# Mutating a minibinder against a Hymenobacter immunity protein

The starting design was a helical minibinder of 67 residues, modelled with its second helix lying across the target, an Immunity protein 63 domain-containing protein from Hymenobacter.

Starting design: MDEEEAIDELLAMLKSSPPYNREELYKYKRLYYRLLSKVKKNRKEKKQAKKIEREFEKLEKKLEKKR

Target: MLALGALEAVVKALGQQLDAPPELLPTFGYNRDFAYPEVRVSQAGYHWVIVERGREEENRVFAQLDELLYQVFESVTFSLASSYELRHRIEGQDSRILLFARQVALLAQLDASWADRCRTKADFYLTGRP

Modelled complex:
Amino acid sequence: MLALGALEAVVKALGQQLDAPPELLPTFGYNRDFAYPEVRVSQAGYHWVIVERGREEENRVFAQLDELLYQVFESVTFSLASSYELRHRIEGQDSRILLFARQVALLAQLDASWADRCRTKADFYLTGRP
Amino acid sequence: MDEEEAIDELLAMLKSSPPYNREELYKYKRLYYRLLSKVKKNRKEKKQAKKIEREFEKLEKKLEKKR
Repeated sequence: MLALGALEAVVKALGQQLDAPPELLPTFGYNRDFAYPEVRVSQAGYHWVIVERGREEENRVFAQLDELLYQVFESVTFSLASSYELRHRIEGQDSRILLFARQVALLAQLDASWADRCRTKADFYLTGRP
Repeated sequence: MDEEEAIDELLAMLKSSPPYNREELYKYKRLYYRLLSKVKKNRKEKKQAKKIEREFEKLEKKLEKKR
């Protein structure tokens, strides 16, 4: 299990691989509120933490590094894909179609299995099958 | 498209294609907060912000019942 500093280094390297602005990456061991994602490491595993209005609204724990990294980069690529969709919006089309297609392509730059996982989730969202 | 227009488009997306879970809701909230930080504050923008914040509150309550 990686220590927080080593985890931060891994996340930053992947972020640079995507050419992602640093402000899209989570914080490490502190929060910024406003639903900014925070990453922590404990004996229980890797934590994905959301703080809003001073309250810890979410604290998910992942046993494996790959699971946490997917959560982080699914979030980062969503932000990048959202910006892309807003600039390239296709009138008359569900905006999520272009957004999710872009997100999957971005994840594929990092990990093919992450892209496949995201594609499966996007298909559920677009068909309305929870 | 400027940030004010992007916020209007986000509100429209939330209404037409609401998030299925809290994870998705928070991704949209983070997008909103980022856009809001770039908008010059005036009475029009404050009214716009209240509209989308009310929609986020509504969706959050709806998704909490599905937990």

Nothing was measured in a lab: the structures were predicted, and each effect was judged from the computed interface.

Along binder helix 2, Arg22, Lys27 and Lys29 formed salt bridges with target Glu57, Glu74 and Glu52, respectively, while Tyr26 lay against target Ala35, Ile50 and Glu57. The preceding loop met target Tyr125, and helix 1 reached target Leu86 and Arg89.

Each mutant was made from the best design so far and compared with it. Residues belong to the binder unless marked as the target's.

## Mutant 1: p.Ser17Leu and p.Arg34Tyr

The pair p.Ser17Leu and p.Arg34Tyr ranked worse than the start and was dropped. In the loop, Leu17 still touched target Arg96 but could not keep serine's hydrogen bond. Tyr34 added contact with target Glu23, while Arg30 lost its hydrogen bond to the backbone of target Ala35. Either mutation could have been responsible.

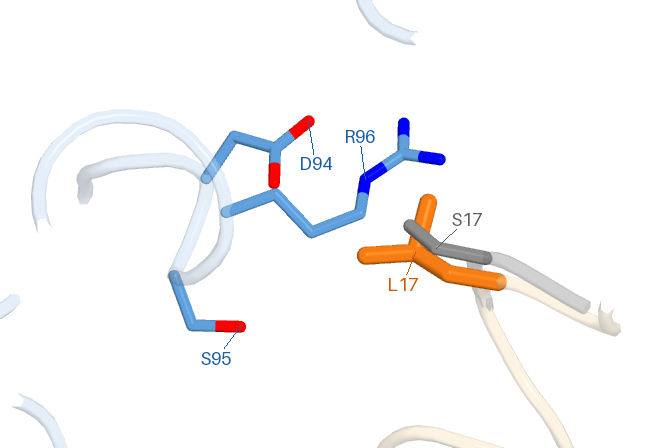
The p.Ser17Leu site beside target Asp94, Ser95 and Arg96, with the old side chain gray, the new one orange and target residues blue. The close-ups each come from a single predicted structure, whose polar contacts are dashed; the text counts only contacts that most of the models share.

## Mutant 2: p.Glu23Tyr, p.Glu24Asp, p.Lys27Arg and p.Tyr28Phe

Together, these helix 2 mutations ranked worse and were not kept. Tyr23 rested against target Glu58 and Arg60 but gave up the salt bridge to the latter. Asp24 gained one with target Lys121, and Arg27 and Phe28 retained their predecessors' partners. The lost charge pair was one possible cost.

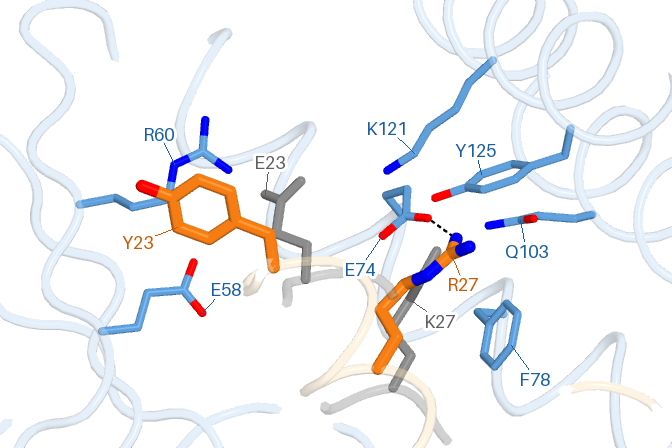
Mutations p.Lys27Arg and p.Glu23Tyr near target Glu58, Arg60, Glu74 and Phe78.

## Mutant 3: p.Arg22Tyr and p.Lys29Glu

With p.Arg22Tyr and p.Lys29Glu, the design ranked far worse and was discarded. The binder could no longer be placed reliably. Both original side chains had paired with glutamates on the target's strands, so removing one positive charge and reversing the other plausibly spoiled that match.

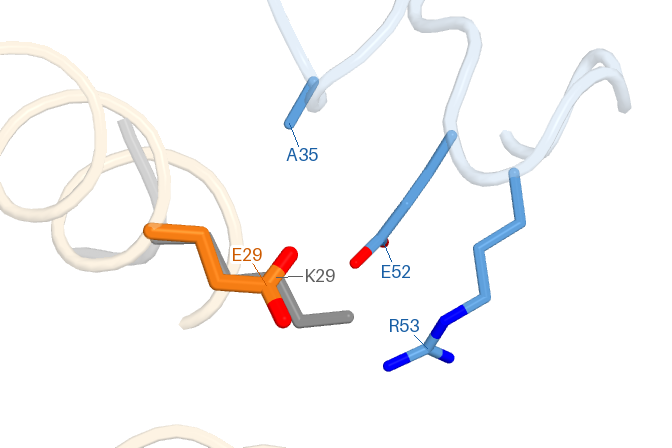
Mutation p.Lys29Glu beside target Ala35, Glu52 and Arg53.

## Mutant 4: p.Tyr26Leu

On its own, p.Tyr26Leu ranked better and became the best design so far. This helix 2 position kept its contacts with target Ile50 and Glu57 and exchanged target Ala35 for Glu58. A compact hydrophobic side chain may have fitted against the strands more comfortably than the aromatic ring.

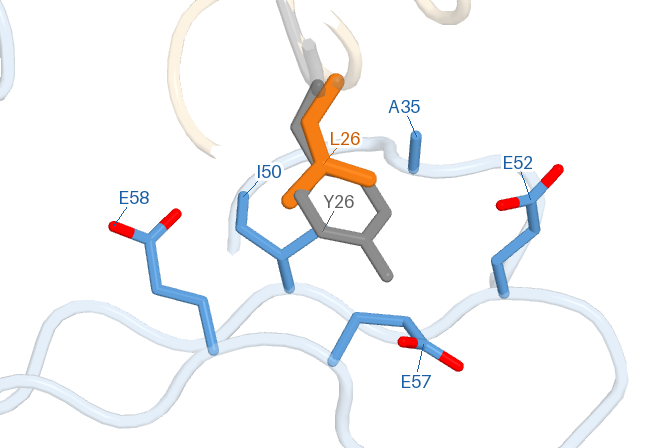
Mutation p.Tyr26Leu among target Ala35, Ile50, Glu57 and Glu58.

## Mutant 5: p.Asn21Tyr

The loop mutation p.Asn21Tyr ranked far worse and was set aside. Asparagine's hydrogen bond to target Tyr125 gave way to packing against target Phe124 and Tyr125, and neighboring Tyr20 lost contact with both. The new ring seemed to displace one that already occupied this surface.

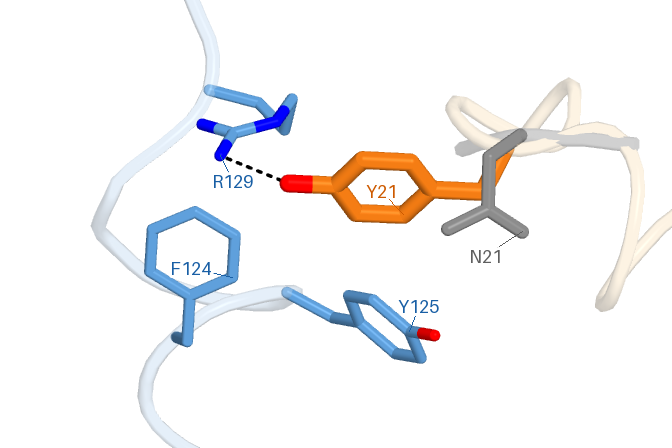
Mutation p.Asn21Tyr near target Phe124, Tyr125 and Arg129.

## Mutant 6: p.Met1Tyr, p.Leu10Met, p.Asn21Val and p.Glu23His

This combination ranked far worse, leaving the best design so far unchanged. Val21 only grazed target Tyr125, without the hydrogen bond, and His23 traded the salt bridge to target Arg60 for a hydrogen bond to target Glu58. Tyr1 shifted from target Leu86 to Arg87, and Met10 made no lasting contact. The polar losses were plausible causes, but neither was isolated.

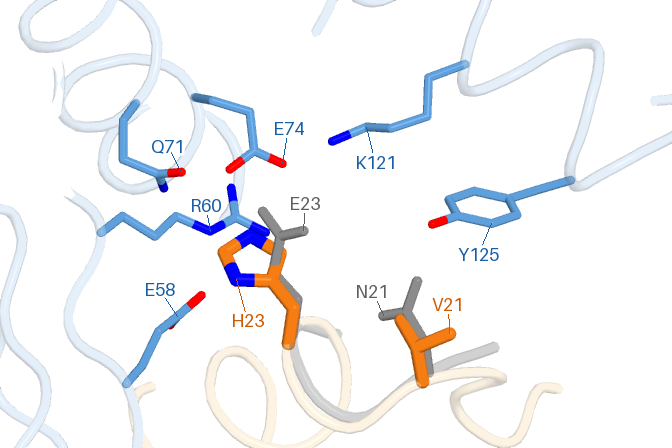
Mutations p.Glu23His and p.Asn21Val with target Glu58, Arg60 and Tyr125.

## Mutant 7: p.Leu10Gln, p.Leu26Gln, p.Lys27Asn and p.Arg30Tyr

The design carrying these four ranked far worse and went no further. Its placement was too uncertain to reveal new contacts. Previously, Leu10 had brushed target Leu86, Leu26 had covered target Ile50, Lys27 had paired with target Glu74, and Arg30 had hydrogen-bonded to target Ala35 and Ser75. No single mutation could be blamed.

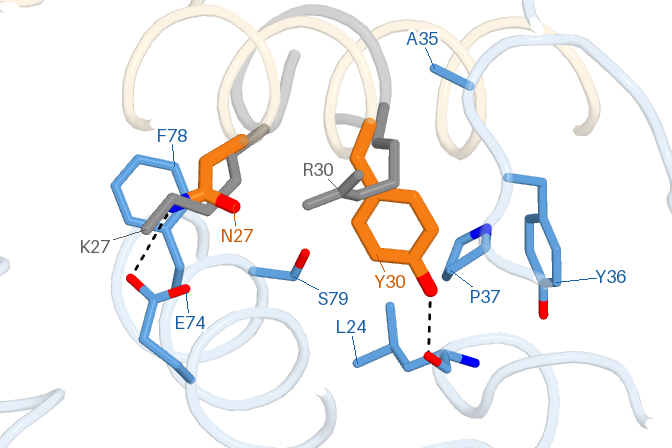
Mutations p.Arg30Tyr and p.Lys27Asn near target Ala35, Pro37, Glu74 and Phe78.

## Mutant 8: p.Glu24Arg and p.Arg30Met

Combining p.Glu24Arg and p.Arg30Met in helix 2 gave a design that ranked far worse, and neither was retained. No dependable arrangement of the complex emerged. One mutation reversed a charge beside target Tyr125, and the other removed a hydrogen-bond donor near target Ala35. Their effects could not be separated.

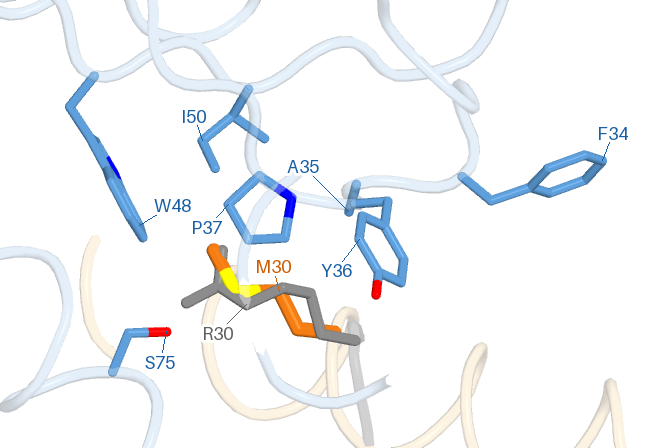
Mutation p.Arg30Met beside target Ala35, Tyr36, Pro37 and Ser75.

## Mutant 9: p.Glu9Arg and p.Arg22Lys

The pair p.Glu9Arg and p.Arg22Lys ranked better, and both were carried forward. In helix 1, Arg9 lost the salt bridge to target Arg89 but stayed against it, adding packing and a hydrogen bond to the backbone of target Leu86. Lys22 preserved the salt bridge to target Glu57. Leu31 also reached target Leu86, so a closer fit there may have helped.

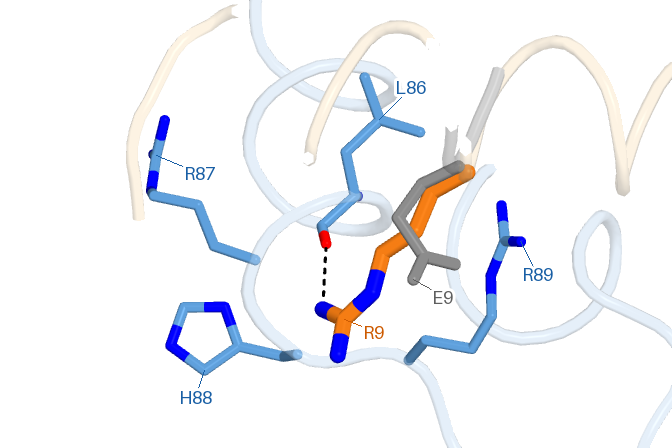
Mutation p.Glu9Arg alongside target Leu86 through Arg89.

## Mutant 10: p.Lys29Ala and p.Leu35Glu

After p.Lys29Ala and p.Leu35Glu, the design ranked far worse and was abandoned. The prediction gave no trustworthy binding position. Alanine could not replace lysine's salt bridge to target Glu52, while glutamate put a charge where Leu35 had skimmed hydrophobic target Leu86. Either change to helix 2 might have hurt.

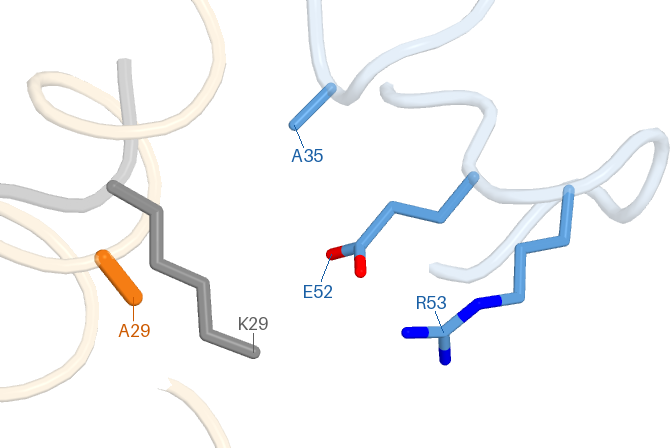
Mutation p.Lys29Ala near target Ala35, Glu52 and Arg53.

## Mutant 11: p.Leu26Lys

The single mutation p.Leu26Lys ranked worse, so leucine stayed. Lys26 made only glancing contact with target Ile50 and Glu57, where leucine had packed, and Lys22 lost its salt bridge to target Glu57. Despite the nearby acids, this spot appeared to prefer hydrophobic packing to another positive charge.

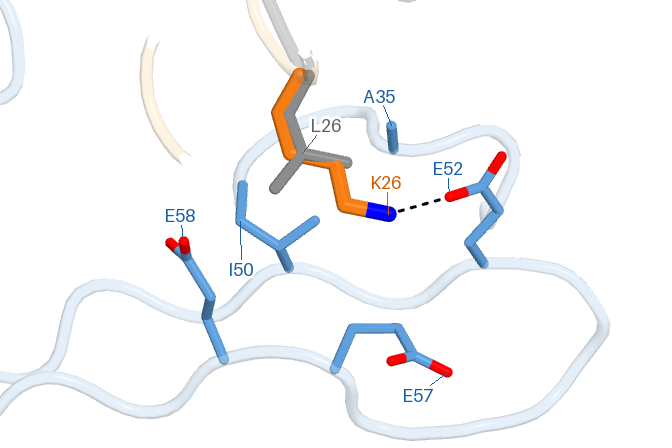
Mutation p.Leu26Lys among target Ile50, Glu52, Glu57 and Glu58.

## Mutant 12: p.Asn21Asp, p.Glu24Leu, p.Lys27Tyr and p.Leu31Phe

Together, these mutations ranked better, and all four entered the best design so far. Asp21 kept the hydrogen bond to target Tyr125, and Leu24 added contact with target Phe78. Tyr27 replaced a salt bridge with hydrogen bonds to target Gln71 and Glu74, while Phe31 spread from target Leu86 onto Ser82 and Ser83. Fuller coverage of the target's helical face probably helped, though the credit belonged to the set.

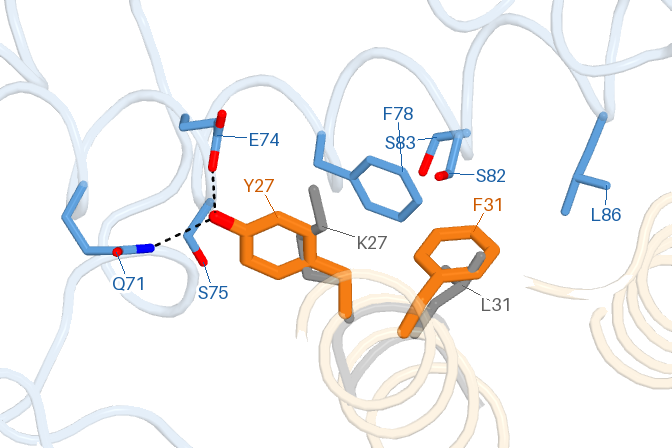
Mutations p.Lys27Tyr and p.Leu31Phe along target Gln71, Glu74, Phe78, Ser82 and Leu86.

## Mutant 13: p.Asp21Tyr, p.Glu23His, p.Tyr27Ala and p.Arg34Gly

This set ranked far worse and was dropped. With tyrosine at 21, the hydrogen bond to target Tyr125 and the packing of Tyr20 again disappeared. His23 lacked the salt bridges to target Arg60 and Lys121, Ala27 retained only target Phe78, and Gly34 lost touch with target Glu23 and Leu24. The loop change echoed mutant 5, but any of these losses could have contributed.

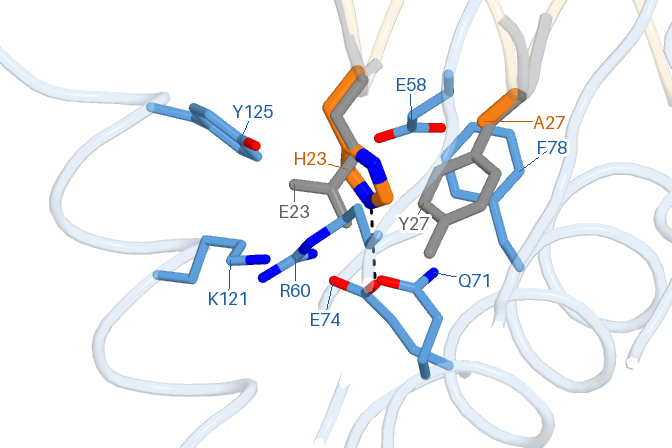
Mutations p.Glu23His and p.Tyr27Ala near target Arg60, Gln71, Glu74, Phe78 and Lys121.

## Mutant 14: p.Arg30Asn

With p.Arg30Asn, the design ranked about the same, and arginine was kept. Asn30 touched only target Ala35, giving up target Tyr36, Pro37 and a hydrogen bond to the backbone of target Phe34. New contacts from Arg34 to target Tyr36 and from Phe31 to target Ser79 may have compensated. Arginine's many contacts had not made it indispensable here.

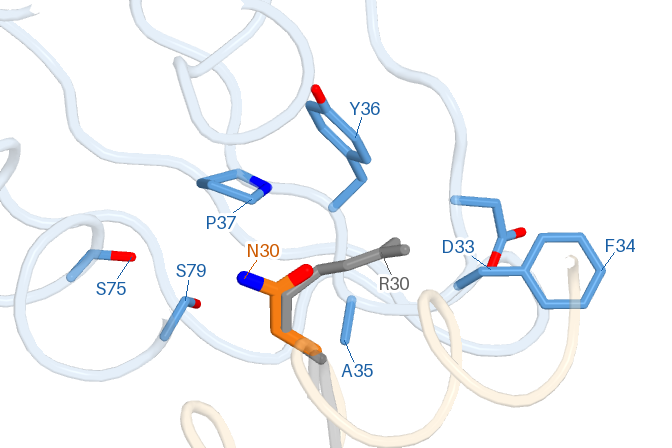
Mutation p.Arg30Asn beside target Phe34 through Pro37.

## Mutant 15: p.Lys29Asn

By itself, p.Lys29Asn ranked far worse and was not adopted. Asn29 hydrogen-bonded to target Glu52 but lost lysine's salt bridge and packing. Lys22 also lost contacts with target Glu57, as did Met13 with target Leu99. Consistent with mutants 3 and 10, this suggested that a long, positive side chain here helped seat the binder.

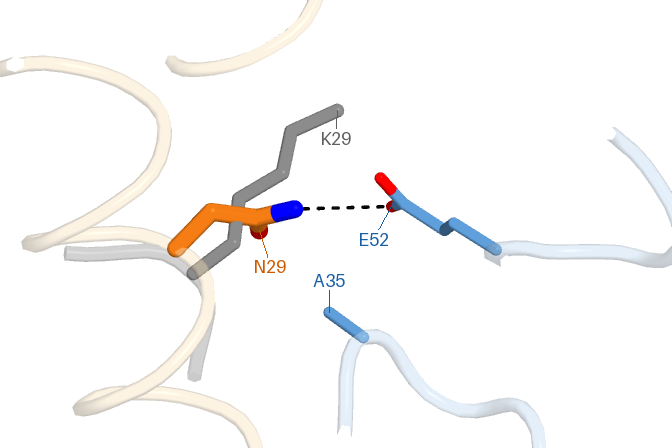
Mutation p.Lys29Asn with target Ala35 and Glu52.

## Mutant 16: p.Lys61Arg

The mutation p.Lys61Arg left the ranking essentially unchanged and was not carried forward. Neither side chain made sustained contact with the target from this helix 3 position, so the swap probably had little to alter.

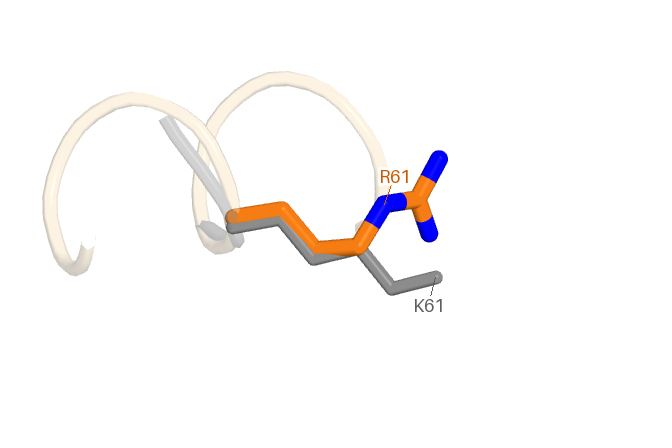
Mutation p.Lys61Arg, with no target residue near enough to draw.

## The final design and the target's preferences

Mutant 12 was the overall best, ranking far better than the start with a confidently predicted interface. It carried p.Glu9Arg, p.Asn21Asp, p.Arg22Lys, p.Glu24Leu, p.Tyr26Leu, p.Lys27Tyr and p.Leu31Phe.

Final design: MDEEEAIDRLLAMLKSSPPYDKELLLYYKRFYYRLLSKVKKNRKEKKQAKKIEREFEKLEKKLEKKR

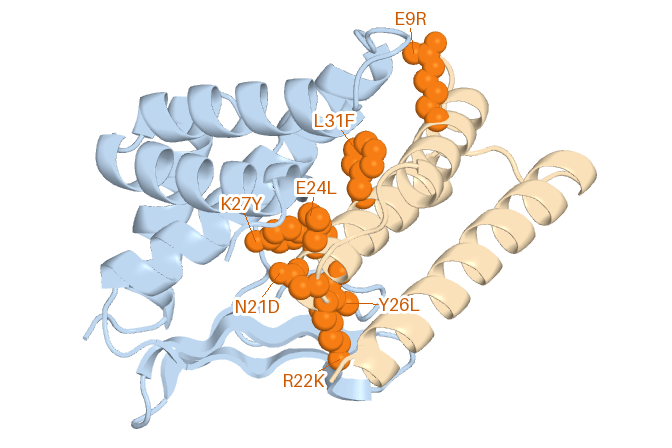
The final complex, with the target pale blue, the binder pale orange and side chains that differ from the start as orange spheres.

The predictions favored an interface carried by helix 2 and the loop before it. Single mutations gave the clearest support for lysine at 29 facing target Glu52, a compact hydrophobic residue at 26 against target Ile50, and a small hydrogen-bonding residue at 21 that met target Tyr125 while leaving room for Tyr20.

Less directly, combined mutations favored a positive residue at 22 for target Glu57 and glutamate at 23 for target Arg60 and Lys121. They also supported Leu24, Tyr27 and Phe31 along the target helix bearing Phe78, and Arg9 at the backbone of target Leu86. Position 30 tolerated asparagine, and position 61 arginine.

The changes to avoid, according to the predictions, were removing the positive charge at 29, crowding the loop with tyrosine at 21, and putting lysine or tyrosine in place of leucine at 26.